The binder covered a surface of SplA, a serine protease from Staphylococcus aureus, that consisted almost entirely of loops. It was an antibody Fv: its heavy chain lay over a patch rich in acidic and small polar residues, while its light chain met lysine, arginine and a few hydrophobic and aromatic side chains.

Target sequence: EKNVKEITDATKEPYNSVVAFVGGTGVVVGKNTIVTNKHIAKSNDIFKNRVSAHHSSKGKGGGNYDVKDIVEYPGKEDLAIVHVHETSTEGLNFNKNVSYTKFADGAKVKDRISVIGYPKGAQTKYKMFESTGTINHISGTFMEFDAYAQPGNSGSPVLNSKHELIGILYAGSGKDESEKNFGVYFTPQLKEFIQNNIEK

Starting design: VH: QVQLVQSGAEVKKPGASVKLSCKASGYTFTDYYINWVRQAPGQGLEWIGRIIIKEGYTSYAQKFQGRATLTADESTSTAYMELSSLRSEDTAVYFCARLLSYTPDGIIAYWGQGTLVTVSS VL: DIQMTQSPSSLSASVGDRVTITCRASQSIDFYLNWYQQKPGKAPKLLIYAADDLASGVPSRFSGSGSGTDFTLTISSLQPEDFATYYCQQDFTIPYTFGQGTKVEIK

Structure prediction before any mutation:
Amino acid sequence: EKNVKEITDATKEPYNSVVAFVGGTGVVVGKNTIVTNKHIAKSNDIFKNRVSAHHSSKGKGGGNYDVKDIVEYPGKEDLAIVHVHETSTEGLNFNKNVSYTKFADGAKVKDRISVIGYPKGAQTKYKMFESTGTINHISGTFMEFDAYAQPGNSGSPVLNSKHELIGILYAGSGKDESEKNFGVYFTPQLKEFIQNNIEK
Amino acid sequence: QVQLVQSGAEVKKPGASVKLSCKASGYTFTDYYINWVRQAPGQGLEWIGRIIIKEGYTSYAQKFQGRATLTADESTSTAYMELSSLRSEDTAVYFCARLLSYTPDGIIAYWGQGTLVTVSS
Amino acid sequence: DIQMTQSPSSLSASVGDRVTITCRASQSIDFYLNWYQQKPGKAPKLLIYAADDLASGVPSRFSGSGSGTDFTLTISSLQPEDFATYYCQQDFTIPYTFGQGTKVEIK
Repeated sequence: EKNVKEITDATKEPYNSVVAFVGGTGVVVGKNTIVTNKHIAKSNDIFKNRVSAHHSSKGKGGGNYDVKDIVEYPGKEDLAIVHVHETSTEGLNFNKNVSYTKFADGAKVKDRISVIGYPKGAQTKYKMFESTGTINHISGTFMEFDAYAQPGNSGSPVLNSKHELIGILYAGSGKDESEKNFGVYFTPQLKEFIQNNIEK
Repeated sequence: QVQLVQSGAEVKKPGASVKLSCKASGYTFTDYYINWVRQAPGQGLEWIGRIIIKEGYTSYAQKFQGRATLTADESTSTAYMELSSLRSEDTAVYFCARLLSYTPDGIIAYWGQGTLVTVSS
Repeated sequence: DIQMTQSPSSLSASVGDRVTITCRASQSIDFYLNWYQQKPGKAPKLLIYAADDLASGVPSRFSGSGSGTDFTLTISSLQPEDFATYYCQQDFTIPYTFGQGTKVEIK
């Protein structure tokens, strides 16, 4: 509850880069290109679910887009690329209705971070929330932080104070509490993988 | 102002094919999907498939996979639906539609007037 | 495929009546549920999208509710022009599927 706020109008940066999947969240990193967790990407591709660019209680939504294909990171890290068809079912253009998130150079233990996503998903009709917290540990491509998260936050961007992308959330230990949560920390190798898979 | 104008009624024998057209006007044709939906006499609505015009990307209900083909001609702003190996059960009114559309005044749907296809021996 | 089941299949009502039509999905479709009105010989007209959002130009006497598997269309005070067949439709996943329809007739 503390350190969590609803984003009632997601039409501006950084919020207009945060996308809703069935069961999770993702972040726009380039043309027609979203990053999220492998499981979220696979499920939404298999069931041909829609990706909602951004959604908020008072802001105009960014449109609903079909998944075109996915690219799973070949390593152990829970990371995947999702490409979308740029025409929404409502006749919007993806790239004109989102912002592309820039990568952070890196992060350190005790850095302040934000997690932006869609906790509880459909139960709230995809209200967007921003949680703040602090990085507790970083080891390789693993990071731990204490920002609040719930189911539906899987794949949420973890941003620094400049709204630059540190990584994505993939797991948490709590339901309604600010507890340990875990993410994929974007090393130079992971950033290169993502950048190589942004559509031209 | 937005209009979807469909081709005229068709009478076909079992085993034949039919190709229906849907001419769009009043908007940028390539910005939207075109969906195809049919309605047999006295029956409900059945979705056939859709095409993303800009990309030529198509999706079909499994029932129609292999029999229905959706295409579009950007130069004439016309979408097409071809249905092969016709049976009497294919007798229906066939609609083209933009099922959800943003306008300045909110969300609306645009439907063509429908084309009756009758399949009889 | 997700089956959509409407209830009732038909009803008779008088002008001014409150009319309620239900729609049940065979699995959760979140809120991706639309309602259409269709009059004889005409194409369907969108009334409600995303379960409870009113389409452009649709009178406020129409309302939608529900999420998950159970959805309702309500007409708060039936008007002469509301005698029609009503269809629910999910656009959660392809193939998009429609309910069998509910015919609302004048009593």

All structures and binding outcomes described here were computed, not measured. Residues were numbered sequentially along each chain, without an antibody numbering scheme.

The first mutant, light I94L, ranked far worse than the starting design. Light Ile94, in CDR-L3, had only grazed target Lys48, yet with leucine the complex could not be modelled reliably. So faint a contact did not explain the loss.

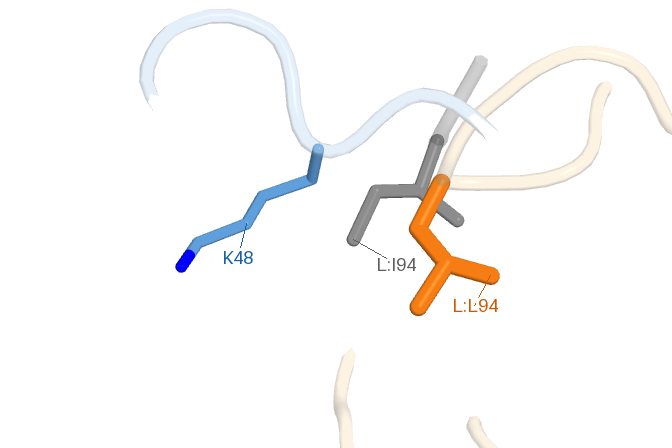
Light I94L beside target Lys48, with the old side chain gray, the new one orange and the target blue. Throughout, dashed lines are the polar contacts of just the one model drawn; a bond that most other predictions lack is treated as absent in the text.

Heavy Y33F underperformed badly in silico. In CDR-H1, Tyr33 had hydrogen-bonded to target Asp66 and rested against Asp66, Thr87 and Thr89. Phenylalanine lacked the hydroxyl for that bond, which may have mattered in this background, though no dependable structure emerged to confirm it.

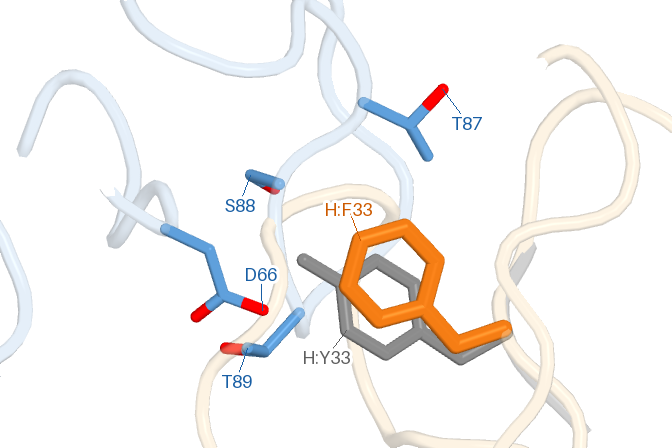
Heavy Y33F laid onto the earlier pose, near target Asp66, Thr87 and Thr89.

Heavy R50G/Y57F/S101D came out far behind in the prediction, with no trustworthy placement on the target. Glycine removed the salt bridge from heavy Arg50 to target Asp66, phenylalanine altered a ring lying against target His85, and aspartate put a negative charge where serine had brushed target Glu90. Either charge change could have hurt on this acidic patch, but neither was tested alone.

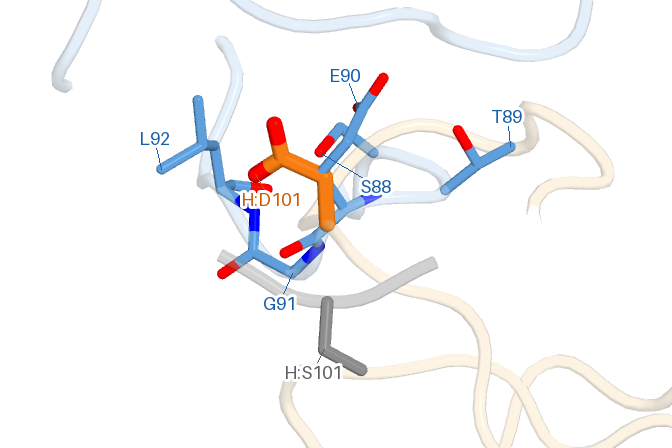
Heavy S101D laid onto the earlier pose, beside target residues Ser88 to Leu92.

Heavy Y102M with light D30E/Y32F outperformed the start in silico and became the running best. Heavy Met102 kept the tyrosine's backbone hydrogen bond to target Glu90 and its packing against Glu90 and Leu92, though not Lys60. Light Glu30, one carbon longer than aspartate, still touched target Ala122 and hydrogen-bonded to Tyr126, and now also lay against that tyrosine. Light Phe32 settled against target Arg50, whereas its predecessor had made only glancing contacts. Any of the three could have supplied the gain.

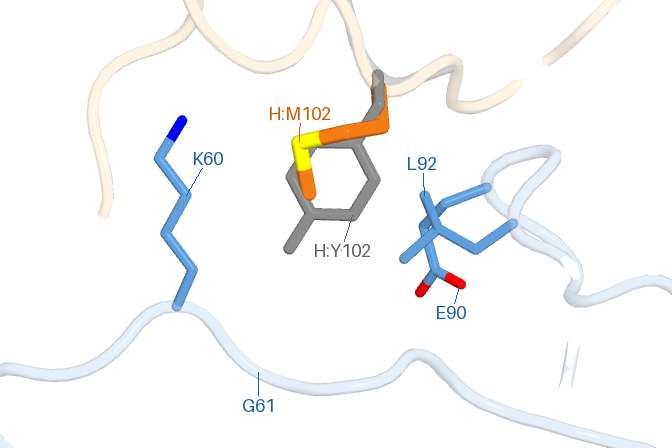
Heavy Y102M with target Lys60, Glu90 and Leu92.

Light E30K was predicted to diminish binding sharply and gave no reliable complex. Lysine could not accept a hydrogen bond from target Tyr126 as aspartate and glutamate could, and its positive charge probably suited the neighbourhood of target Lys125 poorly.

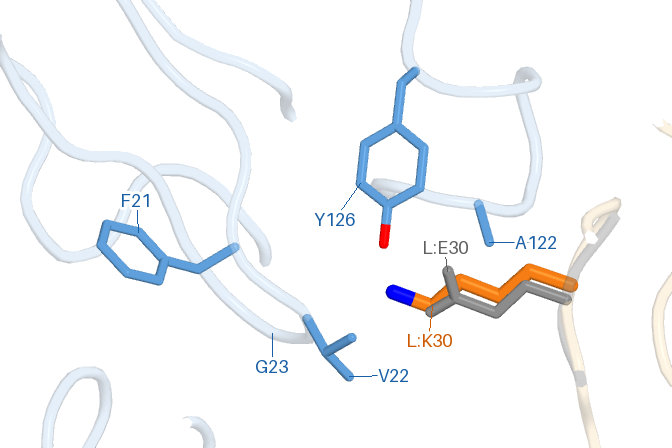
Light E30K laid onto the earlier pose, near target Ala122 and Tyr126.

Heavy I52V ranked far worse than the running best. Isoleucine in this CDR-H2 position had pressed against target His85, while valine, one carbon smaller, lost that contact and merely skimmed target Thr87. The position appeared to need enough length to reach the histidine.

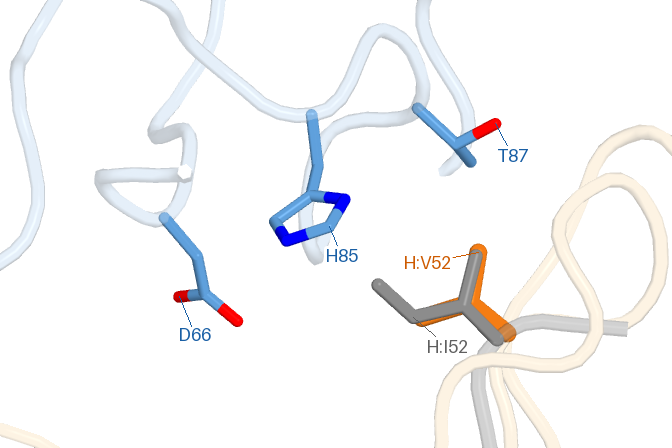
Heavy I52V with target Asp66, His85 and Thr87.

Heavy G106E came out ahead in the prediction and was carried forward. Neither residue at this CDR-H3 position touched the target consistently. Elsewhere, heavy Ile52 gained packing against target Thr87, and light Phe92 gained packing and a backbone hydrogen bond with target Arg50, which lost a salt bridge to light Asp91. The benefit was presumably indirect, perhaps a change in loop shape once the flexible glycine was gone.

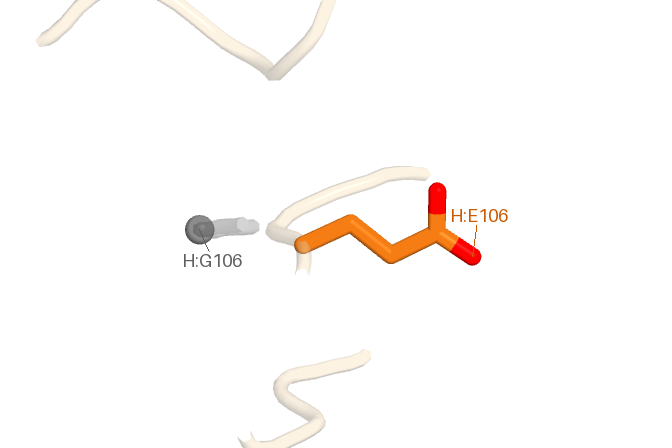
Heavy G106E, with no target residue close enough to be drawn.

Heavy T103D with light F31H/I94L was predicted to boost binding, and all three mutations entered the running best. Heavy Asp103 gave up the threonine's marginal contact with target Lys60, and light His31 lay against target Lys125 and Tyr126 as phenylalanine had. Light Leu94 packed against target Asn49, whereas isoleucine by then had no lasting contact. A mutation that had fared very poorly alone in the starting design was thus accommodated among different partners, although its own contribution remained unknown.

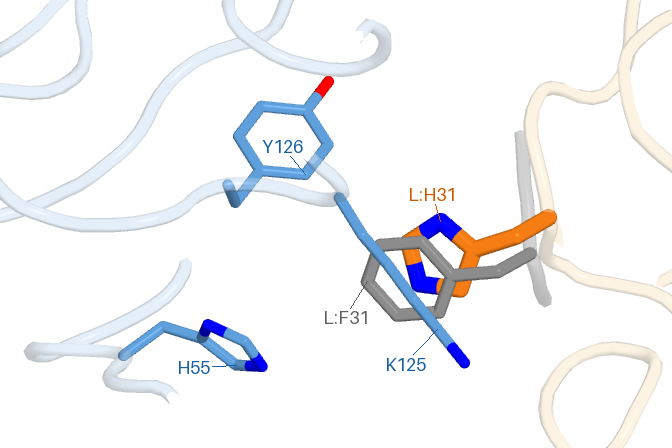
Light F31H with target His55, Lys125 and Tyr126.

Heavy Y32T/Y33L/I52Y ranked about level with the running best and was not adopted. Heavy Thr32 lost the tyrosine's packing against target Glu90 and Gly91. Heavy Tyr33, no longer bonded to target Asp66, had covered target Thr87 to Thr89, and leucine reached only Thr89. Meanwhile, heavy Tyr52 kept contact with target His85, and both it and heavy Tyr57 hydrogen-bonded to target Asp66. Gains in CDR-H2 plausibly offset losses in CDR-H1.

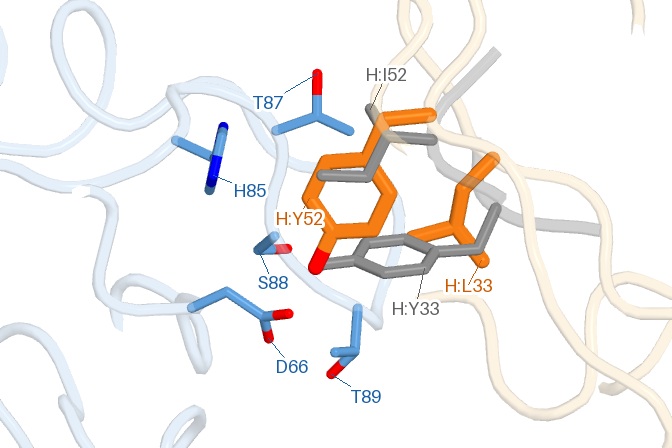
Heavy Y33L/I52Y with target Asp66, His85 and Thr87 to Thr89.

The heavy E55Y mutant was expected to be a much weaker binder. Glutamate had leaned on target His85 and hydrogen-bonded both to it and to the backbone of target Glu86. A bulky neutral ring probably could not reproduce that arrangement, and the mutant's position on the target remained uncertain.

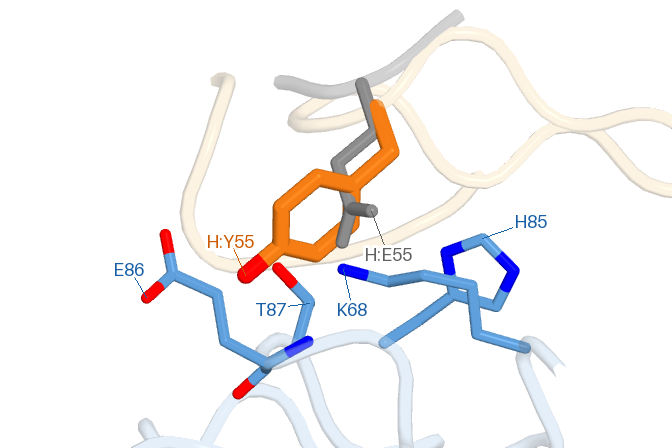
Heavy E55Y laid onto the earlier pose, near target Lys68, His85 and Glu86.

Heavy Y33H underperformed in silico. Histidine preserved the packing along target Thr87 to Thr89 and added hydrogen bonds to the backbone of Thr87 and Ser88. However, heavy Ile52 lost its contact with target Thr87, as did light Leu94 with target Asn49. The new bonds may not have repaid those losses or the cost of burying a more polar ring.

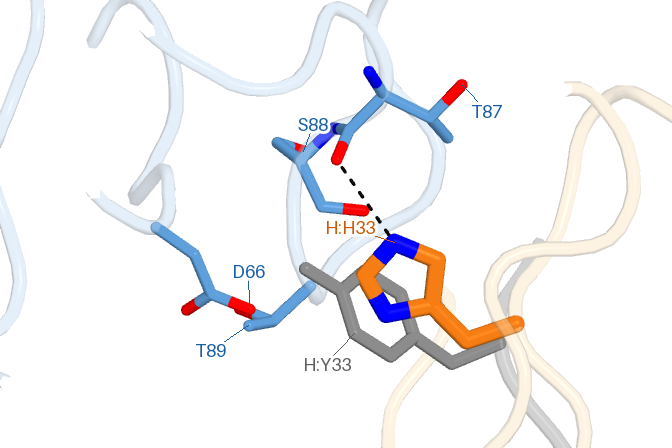
Heavy Y33H with target Asp66, Thr87, Ser88 and Thr89.

Heavy L100H/P104D with light F92Q came out far behind in the prediction. Both heavy positions had at most faint contacts before and after. Light Phe92, however, had nestled among target Val22, Phe47 and Arg50, with backbone hydrogen bonds to Asn49 and Arg50, and glutamine only brushed this patch. Light Thr93 and Leu94 also lost their packing, although light Asp91 regained its salt bridge. Removal of the aromatic ring was the likeliest cause, but it was not isolated.

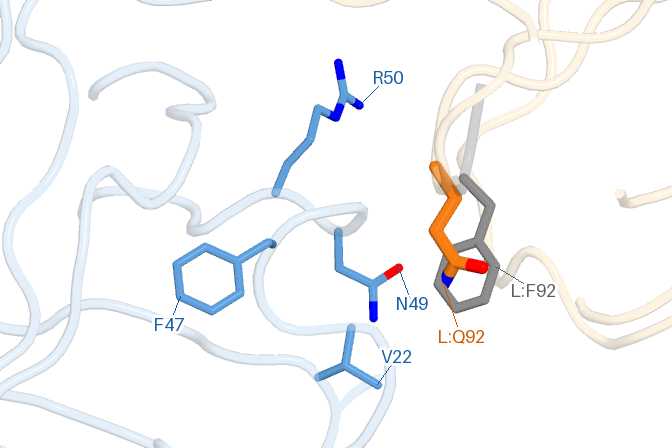
Light F92Q with target Val22, Phe47, Asn49 and Arg50.

With heavy Y32L/Y57S and light F32Y, the design ranked worse. Heavy Leu32 did not hold on to target Glu90 and Gly91, and heavy Ser57 scarcely reached target His85. Light Tyr32 gained a hydrogen bond to target Arg50 but no longer lay against target Tyr126. Taken together, the lost aromatic packing seemed to outweigh the added bond.

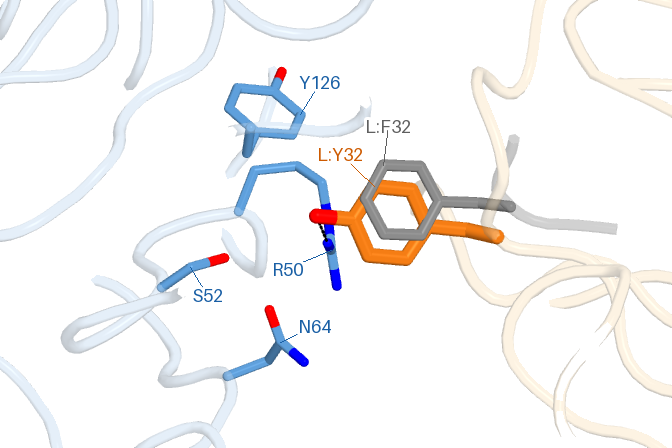
Light F32Y with target Arg50, Ser52, Asn64 and Tyr126.

Heavy Y32A/D105E with light F92W was predicted to diminish binding. Heavy Ala32 lost the packing against target Glu90 and Gly91, and heavy Glu105, despite keeping the charge, lost the aspartate's salt bridge to target Lys60. Light Trp92 still met target Val22 but traded packing against Phe47 and Arg50 for Lys48. The three effects could not be separated.

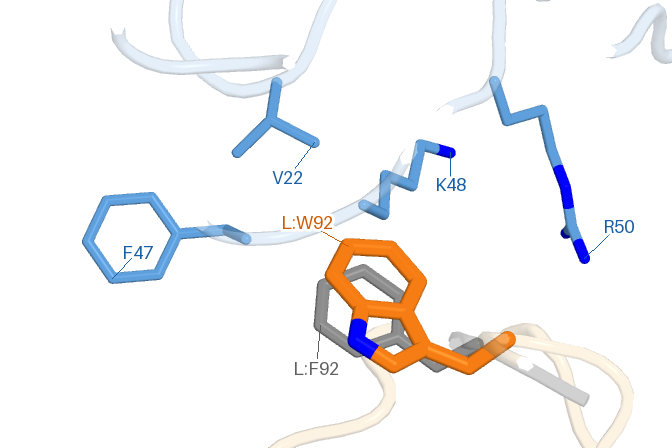
Light F92W with target Val22, Phe47, Lys48 and Arg50.

The best design overall carried heavy Y102M/T103D/G106E and light D30E/F31H/Y32F/I94L. It ranked far better than the start, and its interface was predicted with confidence.

Final design: VH: QVQLVQSGAEVKKPGASVKLSCKASGYTFTDYYINWVRQAPGQGLEWIGRIIIKEGYTSYAQKFQGRATLTADESTSTAYMELSSLRSEDTAVYFCARLLSMDPDEIIAYWGQGTLVTVSS VL: DIQMTQSPSSLSASVGDRVTITCRASQSIEHFLNWYQQKPGKAPKLLIYAADDLASGVPSRFSGSGSGTDFTLTISSLQPEDFATYYCQQDFTLPYTFGQGTKVEIK

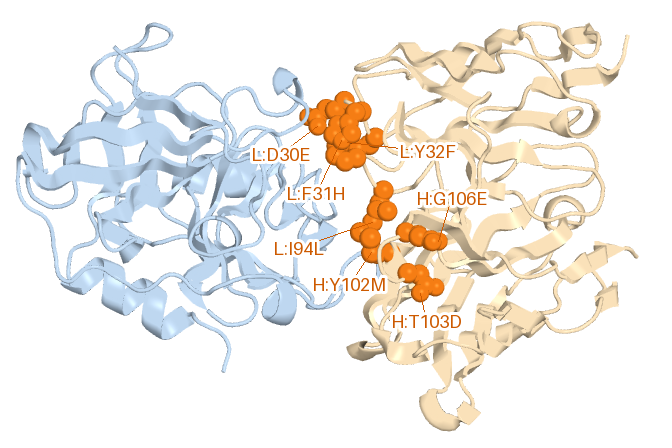
The whole final complex, with the target pale blue, the binder pale orange and side chains that differ from the start as orange spheres.

On the heavy chain, the predictions favored matched charges: Arg50 opposite target Asp66, Lys54 opposite target Glu86, and Asp105 opposite target Lys60. Around target His85, they favored a hydrogen-bonding glutamate at heavy 55, a side chain at least as large as isoleucine at 52, and probably a ring at 57. Heavy Tyr32, Tyr33 and Met102 covered the target loop from Thr87 to Gly91, while glutamate was preferred to glycine at heavy 106 without any steady contact.

On the light chain, the predictions favored an acid at 30 for target Tyr126, alongside the unmutated Asp52 and Asp53, which paired with target Lys125. Phenylalanines at light 32 and 92 appeared to suit target Arg50 and its neighbours, though that evidence came from combined mutations. The changes to avoid were reversing the charge at light 30, shortening heavy 52, putting a ring at heavy 55, and replacing well-seated aromatics without compensating contacts.